User: The target is a transcriptional regulator from Acidithiobacillus: MNLISYLDEFGNSALAQALGVTPSLISQWKTGRRNISPESAIRIERATAGAVTRAELRPDIFGPLGGIRDQGAV
The starting antibody Fv, numbered sequentially along each chain, is: VH: QVQLVESGGGLVKPGGSLRLSCAASGFTSSILYMNWVRQAPGKGLEWVGRIGTKASGYTTDHAAPVKGRFAISRDDSENTLYLQMNSLKTEDTAVYYCTTDTTLIINGQELSENVWGQGTMVTVSS VL: DIQMTQSPSSLSASVGDRVTITCRAGQSVYSELNWYQQKPGKAPKLLIYAVDNLESGVPSRFSGSGSGTDFTLTISSLQREDFATYYCQQDVYGYSFGGGTKVEIK

Backbone model:
């Protein structure tokens, strides 16, 4: 599910408590006033037991292929 | 007490198939992403694949060497994880472990710690 | 799959030595880097999760540092029970391990 749908069902305060962040930050994420960092996306996925995935939150980084990992042999 | 127990390992010829099971006890695995990790004799750890939760849509991801040949599934009512291995090769010879993801915290409380089984040996040989 | 390069592949050390093991990821794994210890015939044991968080029951002589692509595990004063193989592992792009570092008694 997307983050907005999750928060509408389970509330901002529950997620804020689980992540150890303020409800204000959750609200800023919900409205798009603050970008969700890759680290926060992973933490949200874990805190929601996979209901909101990192690929849902940051498709540009974690998209359907889980991101492009092979950038030439390094 | 919290544990994971793998079973179903054994000797199989190249091109064969085998199904591994991983039974969880002492905790509920259904809220956790679960992994298969293997270790060839005398070699390092190699991730095989991961399966997500019902909430994630049971998404799966596999390491490149096994993609298309191995399939991960789970039965939450049996608290059990599975690995279906097809088209087996000699390089698939390894001890296969199941393990949880790293420490999971929900609502400021640790729900589970990282858990590993003791492994089951799969030997692929003529 | 993301390449994880661990250095050194082995080392010899004495009880009381400071040991440093490095892990380099082929691309940024942010702060999602874990460390495991494995003794012969045993399953791996999580030591450190998310770079620098000690798992419950892990002695404080273990510490982790780094971010992005470069990470370090440090054992400040090596004990006899610390002779083992150590693996780094990332969980951003799949779930992959470094090649391991075997720590042997000198």
């Amino acid at each position: 599910m997307n983050l907005i749908s999750y928060l509408d069902e389970f509330g901002n305060s529950a997620l804020a408590q689980a992540l150890g962040v303020t409800p204000s930050l959750i609200s800023q994420w919900k409205t798009g006033r603050r970008n969700i960092s890759p680290e926060s996306a992973i933490r949200i996925e874990r805190a929601t037991a996979g209901a909101v995935t990192r690929a849902e939150l940051r498709p540009d980084i974690f998209g359907p292929l889980g991101g492009i990992r092979d950038q030439g042999a390094v | 007490q919290v544990q994971l127990v793998e079973s179903g390992g054994g000797l199989v010829k190249p091109g064969g198939s085998l199904r591994l099971s991983c039974a969880a006890s002492g905790f509920t695995s259904s809220i956790l992403y679960m992994n298969w990790v293997r270790q060839a004799p005398g070699k390092g750890l190699e991730w095989v694949g991961r399966i997500g939760t019902k909430a994630s849509g049971y998404t799966t991801d596999h390491a490149a060497p096994v993609k298309g040949r191995f399939a991960i599934s789970r039965d939450d009512s049996e608290n059990t994880l599975y690995l279906q291995m097809n088209s087996l090769k000699t390089e698939d010879t390894a001890v296969y472990y199941c393990t949880t993801d790293t420490t999971l915290i929900i609502n400021g409380q640790e729900l589970s710690e990282n858990v590993w089984g003791q492994g089951t040996m799969v030997t692929v040989s003529s | 799959d993301i390449q994880m390069t661990q250095s050194p592949s082995s080392l010899s050390a004495s009880v009381g030595d400071r040991v440093t093991i490095t892990c380099r990821a082929g691309q940024s794994v942010y702060s999602e880097l874990n460390w495991y210890q494995q003794k012969p015939g045993k399953a791996p044991k999580l030591l450190i999760y998310a770079v620098d968080n000690l798992e419950s029951g892990v002695p404080s002589r273990f510490s982790g540092s780094g971010s992005g692509t470069d990470f370090t595990l440090t054992i400040s004063s090596l004990q006899r029970e610390d002779f083992a193989t150590y693996y780094c592992q990332q969980d951003v792009y799949g779930y992959s391990f470094g090649g391991g570092t075997k720590v042997e008694i000198k």

Reply: All structures and binding effects here are computed predictions, not measurements.

User: If heavy I106Y is adopted, is it worth keeping for binding?

Reply: Not especially; predicted binding barely changes. Heavy Ile106 in CDR-H3 rests against target Ala47, while tyrosine finds no lasting partner, so that contact seems dispensable. The starting design remains the current lead.

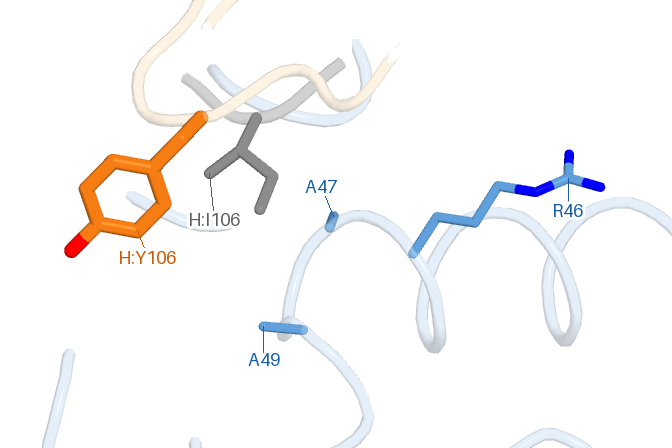
Heavy I106Y, with the old side chain gray, the new one orange, and target Arg46, Ala47 and Ala49 blue. These views use one predicted model apiece and draw its polar contacts as dashes; a bond that most other predictions lack is treated as absent in the text.

User: Does the mutant with heavy I31V, heavy Y33L and light S31D hold the target more tightly?

Reply: Seemingly not; its predicted grip loosens sharply. In CDR-H1, heavy Tyr33 hydrogen-bonds to target Glu45, which leucine cannot do. Heavy Ile31 grazes target Ala49, and light Ser31 grazes target Glu39, which might repel aspartate. The mutant has no reliable pose, so these explanations are tentative.

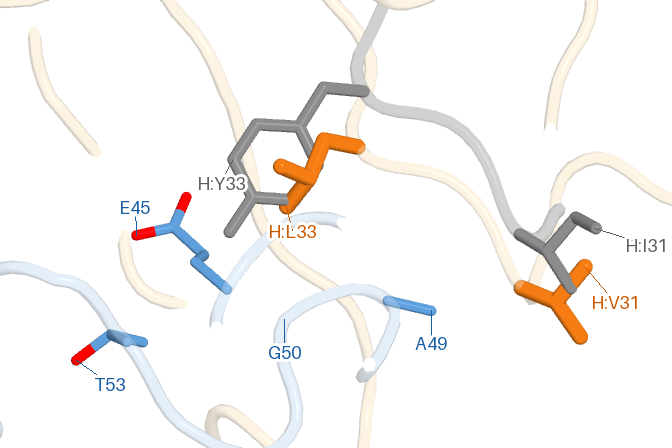
Heavy Y33L and I31V with target Glu45, Ala49 and Gly50.

User: Tell me whether combining heavy I31V, heavy Y33W and light Y30L gains or loses affinity.

Reply: It loses much of its predicted affinity. Tryptophan lacks the hydroxyl that heavy Tyr33 offers target Glu45, and leucine removes the light Tyr30 ring lying against target Pro38 and Glu39. Either could matter, but the new contacts are uncertain.

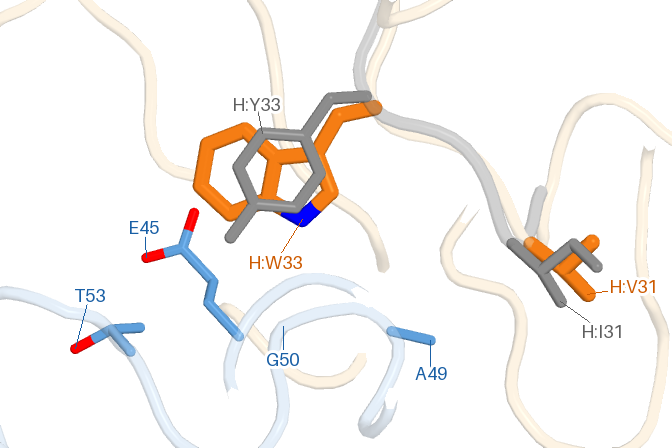
Heavy Y33W and I31V, laid onto the current lead's pose, with target Glu45, Ala49 and Gly50.

User: Is heavy Y33D with heavy L104W and light G94Y an upgrade?

Reply: No, a large predicted downgrade, with no trustworthy pose. Heavy Asp33 would put negative charge beside target Glu45. Added bulk might also fit poorly in place of heavy Leu104, which leans on target Arg46, or light Gly94, which has no stable target contact.

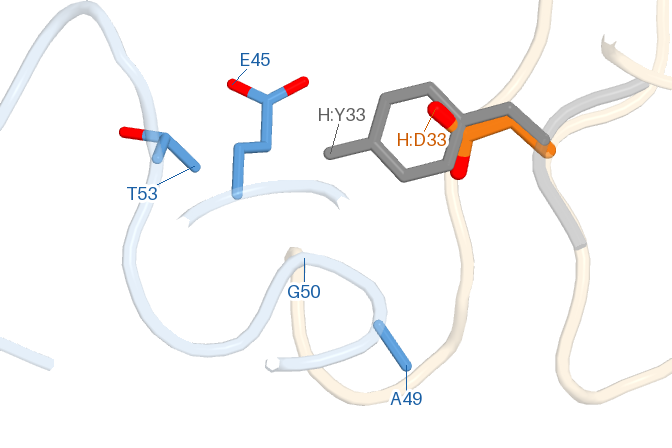
Heavy Y33D, laid onto the current lead's pose, with target Glu45 and Gly50.

User: Is light S31K a poorer binder than the current lead?

Reply: No, it is predicted to bind better and becomes the current lead. Light Ser31 in CDR-L1 only brushes target Glu39, and lysine makes no persistent contact, so no direct salt bridge explains the gain. A shift in pose may: heavy Thr103 and Ile105 replace heavy Leu104 against target Arg46, and heavy Ile105 also reaches target Arg43.

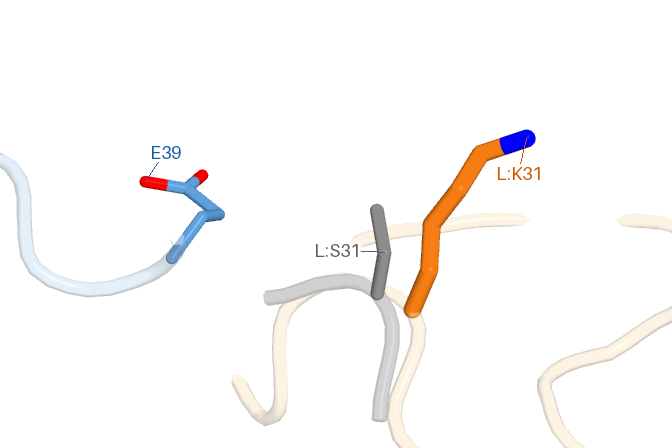
Light S31K with target Glu39.

User: Are heavy Y33W, S56I and G108I together worth keeping?

Reply: No, predicted binding declines. Heavy Trp33 loses the hydrogen bond to target Glu45, and heavy Ile108 loses glycine's backbone bond to target Ala18. Heavy Ile56 still touches target Gly50. The binder shifts, also breaking the salt bridge from heavy Glu110 to target Arg43. New packing by heavy Leu32 apparently cannot compensate.

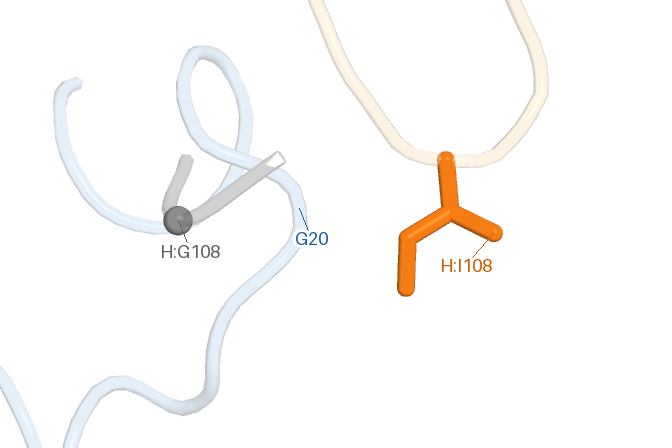
Heavy G108I near target Gly20, with the old binder laid onto the new pose.

User: Does heavy I105V hold on more tightly?

Reply: Seemingly not; its modelled grip loosens. Heavy Ile105 nestles against target Arg43, Arg46 and Ala47, whereas the shorter valine loses touch here. The pose changes, and heavy Gly108 and Glu110 lose their bonds too, suggesting that this position helps seat CDR-H3.

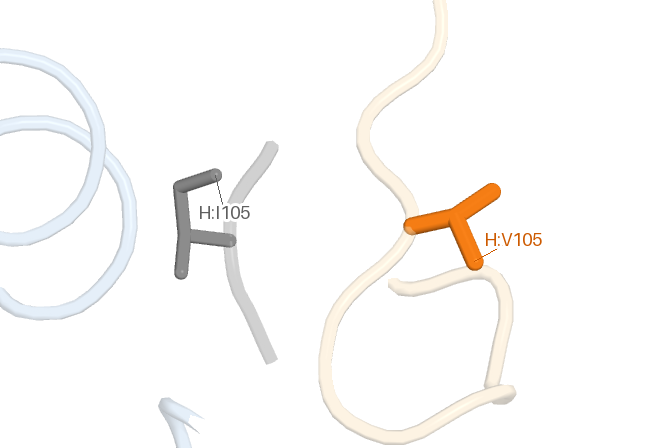
Heavy I105V, with the old binder laid onto the new pose and no target residue close enough to draw.

User: Does combining heavy Y33L, heavy G57S and light Y30F gain or lose affinity?

Reply: It loses predicted affinity. Leucine again cannot hydrogen-bond to target Glu45. Light Phe30 retains the ring that meets target Pro38 and Glu39 in the current lead, and heavy Gly57 has no regular contact to lose. Without a dependable pose, the cause stays open.

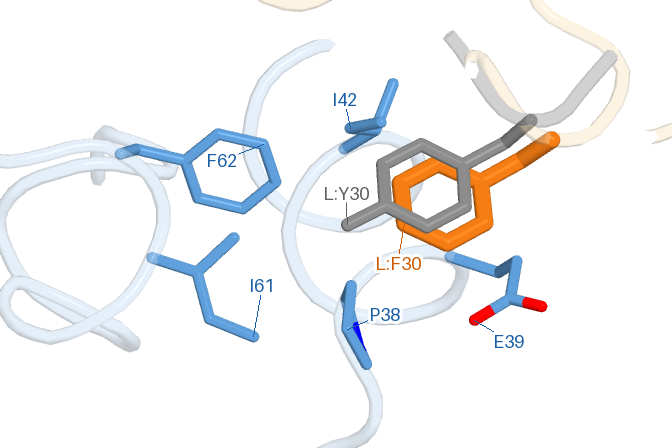
Light Y30F with target Pro38, Glu39 and Phe62.

User: Is heavy S56N with heavy T103I and light D91Q an upgrade?

Reply: Yes, a predicted upgrade, and it becomes the current lead. In CDR-H2, heavy Asn56 keeps serine's contact with target Gly50 and adds a hydrogen bond to its backbone. Heavy Ile103 stays against target Arg46, perhaps suiting its hydrocarbon stem better. Light Gln91 gives up a salt bridge to that arginine but retains the backbone bond to target Arg54. No mutation earns the credit alone.

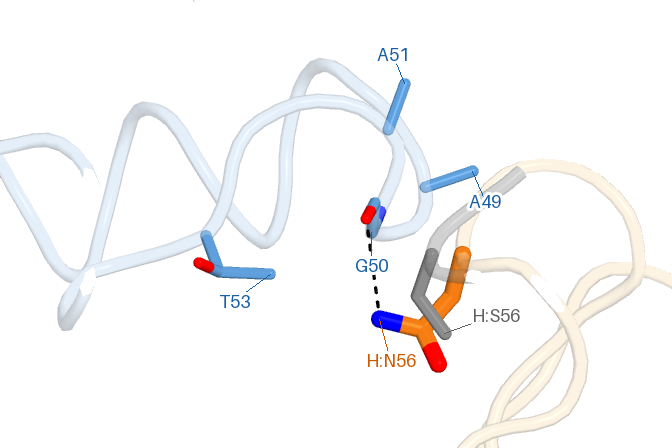
Heavy S56N with target Ala49, Gly50 and Ala51.

User: Is the mutant with heavy N56L, light V92Q and light Y93F a poorer binder than the current lead?

Reply: Yes, far poorer in the prediction. Heavy Leu56 lacks the amide that bonds to target Gly50. In CDR-L3, light Gln92 still engages target Arg54 and Phe62, but light Phe93 loses hold of the latter. The pose moves, and heavy Tyr33 no longer bonds to target Glu45.

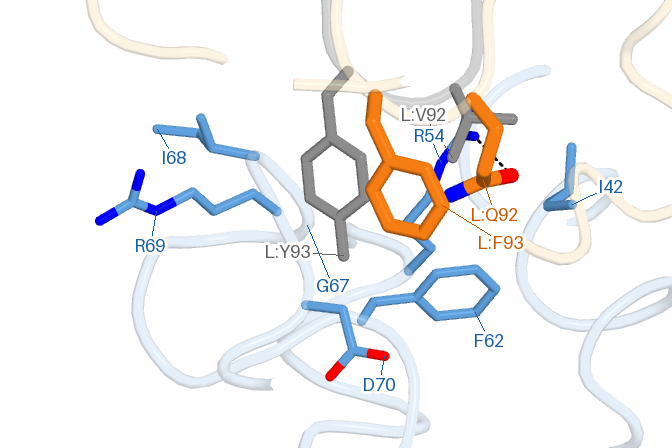
Light V92Q and Y93F with target Arg54, Phe62 and Gly67.

User: If heavy S29F is adopted, is it worth keeping?

Reply: Not especially; expected binding barely changes, so the current lead stands. Neither serine nor phenylalanine engages the target from this CDR-H1 position. Elsewhere, light Val92 picks up target Ile42 while light Tyr30 leaves target Phe62.

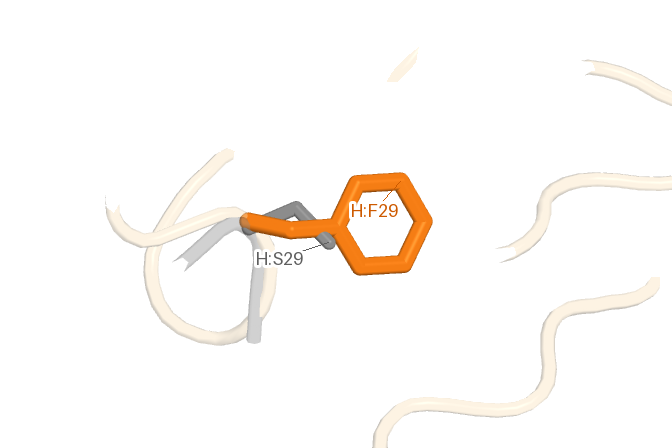
Heavy S29F, with no target residue close enough to draw.

User: Do heavy Y33F, heavy N107I and light V92L tighten the hold?

Reply: Seemingly not; the predicted grip loosens greatly. Heavy Phe33 still meets target Gly50 but cannot hydrogen-bond to target Glu45. Heavy Ile107 and light Leu92 preserve their predecessors' contacts. That points toward the missing hydroxyl, although light Tyr30 also slips off target Glu39 and Phe62.

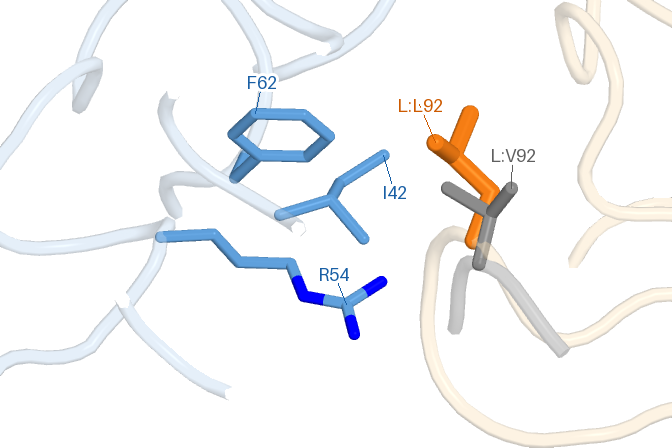
Light V92L with target Ile42, Arg54 and Phe62.

User: Tell me whether heavy A55Y with light Y30H and V92I gains or loses affinity.

Reply: It loses predicted affinity heavily. Light Tyr30 spans target Pro38, Glu39 and Phe62, while the smaller histidine reaches only the proline in a shifted pose. Heavy Tyr55 adds target Ala49 and light Ile92 adds target Ile42, so extra contacts need not mean a better fit.

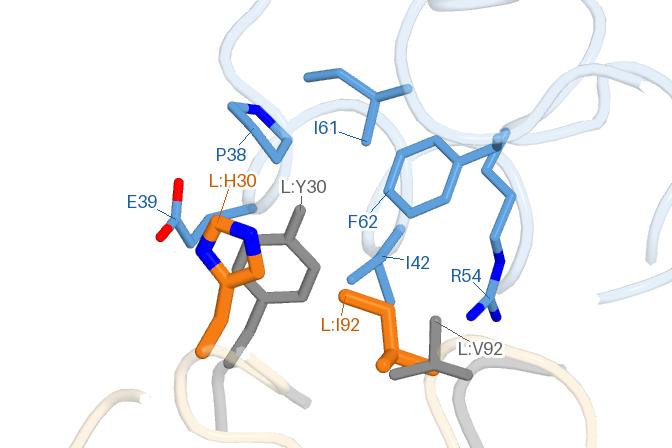
Light Y30H and V92I with target Pro38, Glu39, Ile42 and Phe62.

User: Is heavy I105V with heavy E110D and light Y95M an upgrade?

Reply: Yes, a computed upgrade, making this the current lead. Heavy Val105 keeps target Arg43 and Arg46 and adds target Leu19 and Ala47. Heavy Asp110 preserves the salt bridge to target Arg43, and heavy Gly108 gains a backbone bond to target Gln17. Light position 95 makes no consistent contact either way. Since valine alone fares worse in an earlier lead, context seems decisive; perhaps shortening both heavy side chains lets the loop settle closer.

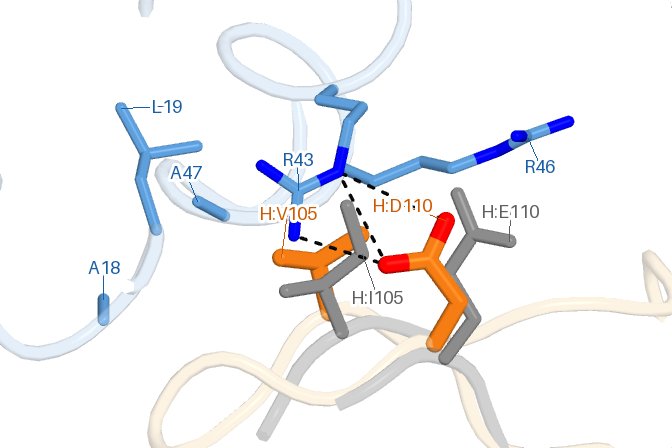
Heavy I105V and E110D with target Leu19, Arg43, Arg46 and Ala47.

User: Do heavy I31L, T53D and D110T make a poorer binder than the current lead?

Reply: Yes, a much poorer one is predicted, with no clear pose. Heavy Thr110 cannot form a salt bridge with target Arg43. Heavy Thr53 bonds to the backbone of target Ala49, and aspartate lacks its donor hydroxyl. Both look likelier causes than changing heavy Ile31, which merely skims that alanine.

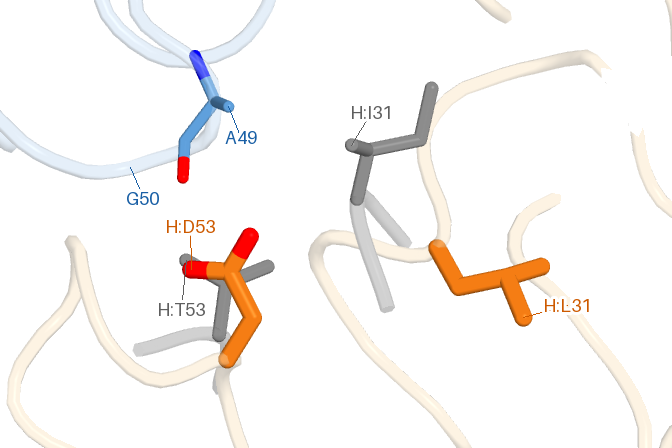
Heavy T53D and I31L, laid onto the current lead's pose, with target Ala49 and Gly50.

User: Are heavy N107T, G108Y and D110M worth adopting together?

Reply: No, modelled binding declines. Backbone bonds from heavy Asn107 and Gly108 to the target's Gln17–Ala18 stretch give way to simple packing, possibly because the loop needs glycine's flexibility. Uncharged heavy Met110 loses the bridge to target Arg43, and heavy Val105 leaves target Leu19 and Ala47.

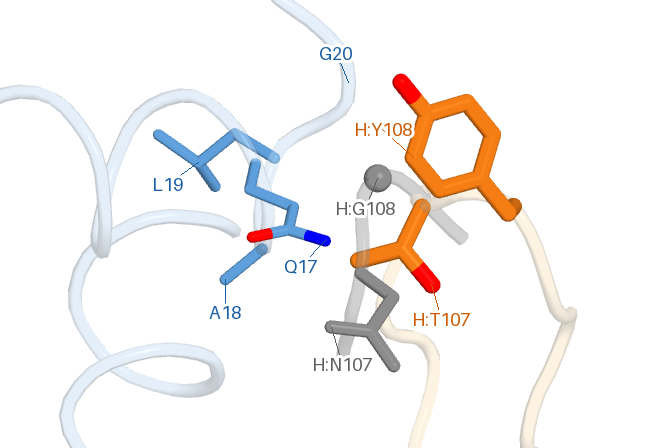
Heavy G108Y and N107T near target Gln17 and Ala18, with the old binder laid onto the new pose.

User: Does heavy I103T with light Q91D and G94Y hold the target more tightly?

Reply: Seemingly not; its predicted grip loosens, even though light Asp91 restores the salt bridge to target Arg46. Heavy Thr103 still touches that arginine, light Tyr94 finds no steady partner, and heavy Gly108 loses its bond to target Gln17. The contacts do not single out a cause.

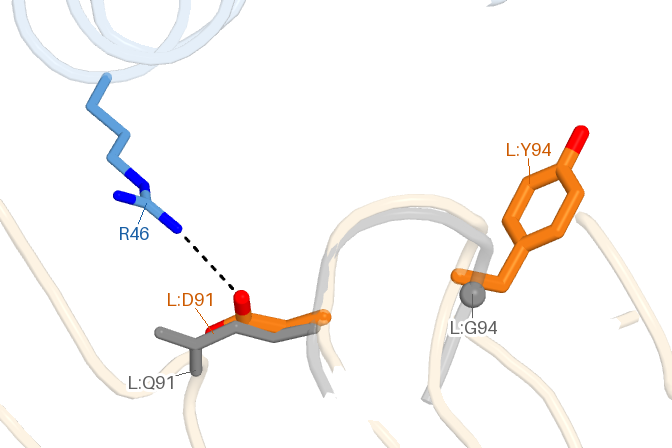
Light Q91D and G94Y with target Arg46.

User: Which design comes out best?

Reply: The current lead, carrying heavy S56N, T103I, I105V and E110D with light S31K, D91Q and Y95M. It is predicted to bind far better than the start, with a confidently modelled interface.

Its sequence is: VH: QVQLVESGGGLVKPGGSLRLSCAASGFTSSILYMNWVRQAPGKGLEWVGRIGTKANGYTTDHAAPVKGRFAISRDDSENTLYLQMNSLKTEDTAVYYCTTDTILVINGQDLSENVWGQGTMVTVSS VL: DIQMTQSPSSLSASVGDRVTITCRAGQSVYKELNWYQQKPGKAPKLLIYAVDNLESGVPSRFSGSGSGTDFTLTISSLQREDFATYYCQQQVYGMSFGGGTKVEIK

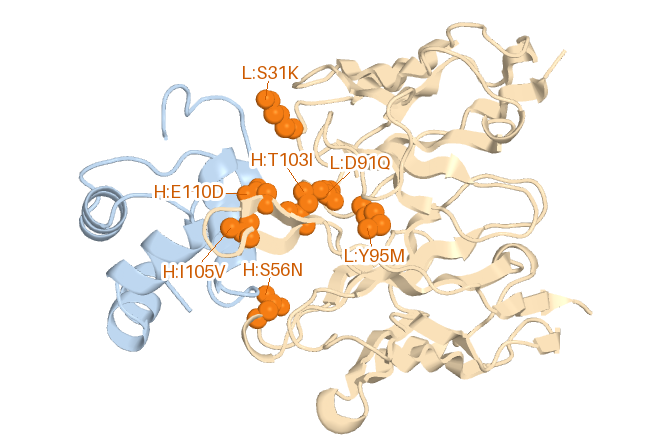
The final complex, with the target pale blue, the binder pale orange and mutated side chains as orange spheres.

User: What does this target want from a binder?

Reply: The predictions favor tyrosine at heavy 33, bonding to target Glu45, and at light 30, covering target Pro38, Glu39 and Phe62. Heavy Thr53 and Asn56 supply polar groups for the target backbone at Ala49 and Gly50.

Around target Arg43 and Arg46, they favor aliphatic heavy Ile103 and Val105, flanked by acidic heavy Asp110 and light Glu32, though valine's value depends on context. Heavy Asn107 and Gly108 pair with the target backbone around Ala18. Light Gln91 and Val92 bond through their backbones to target Arg54, and light Val92 and Tyr93 cover target Phe62. Light Lys31 appears to help indirectly.

They disfavor replacing heavy Tyr33 or light Tyr30, enlarging heavy Gly108, or neutralizing heavy Asp110, although each warning rests on mutants with several changes.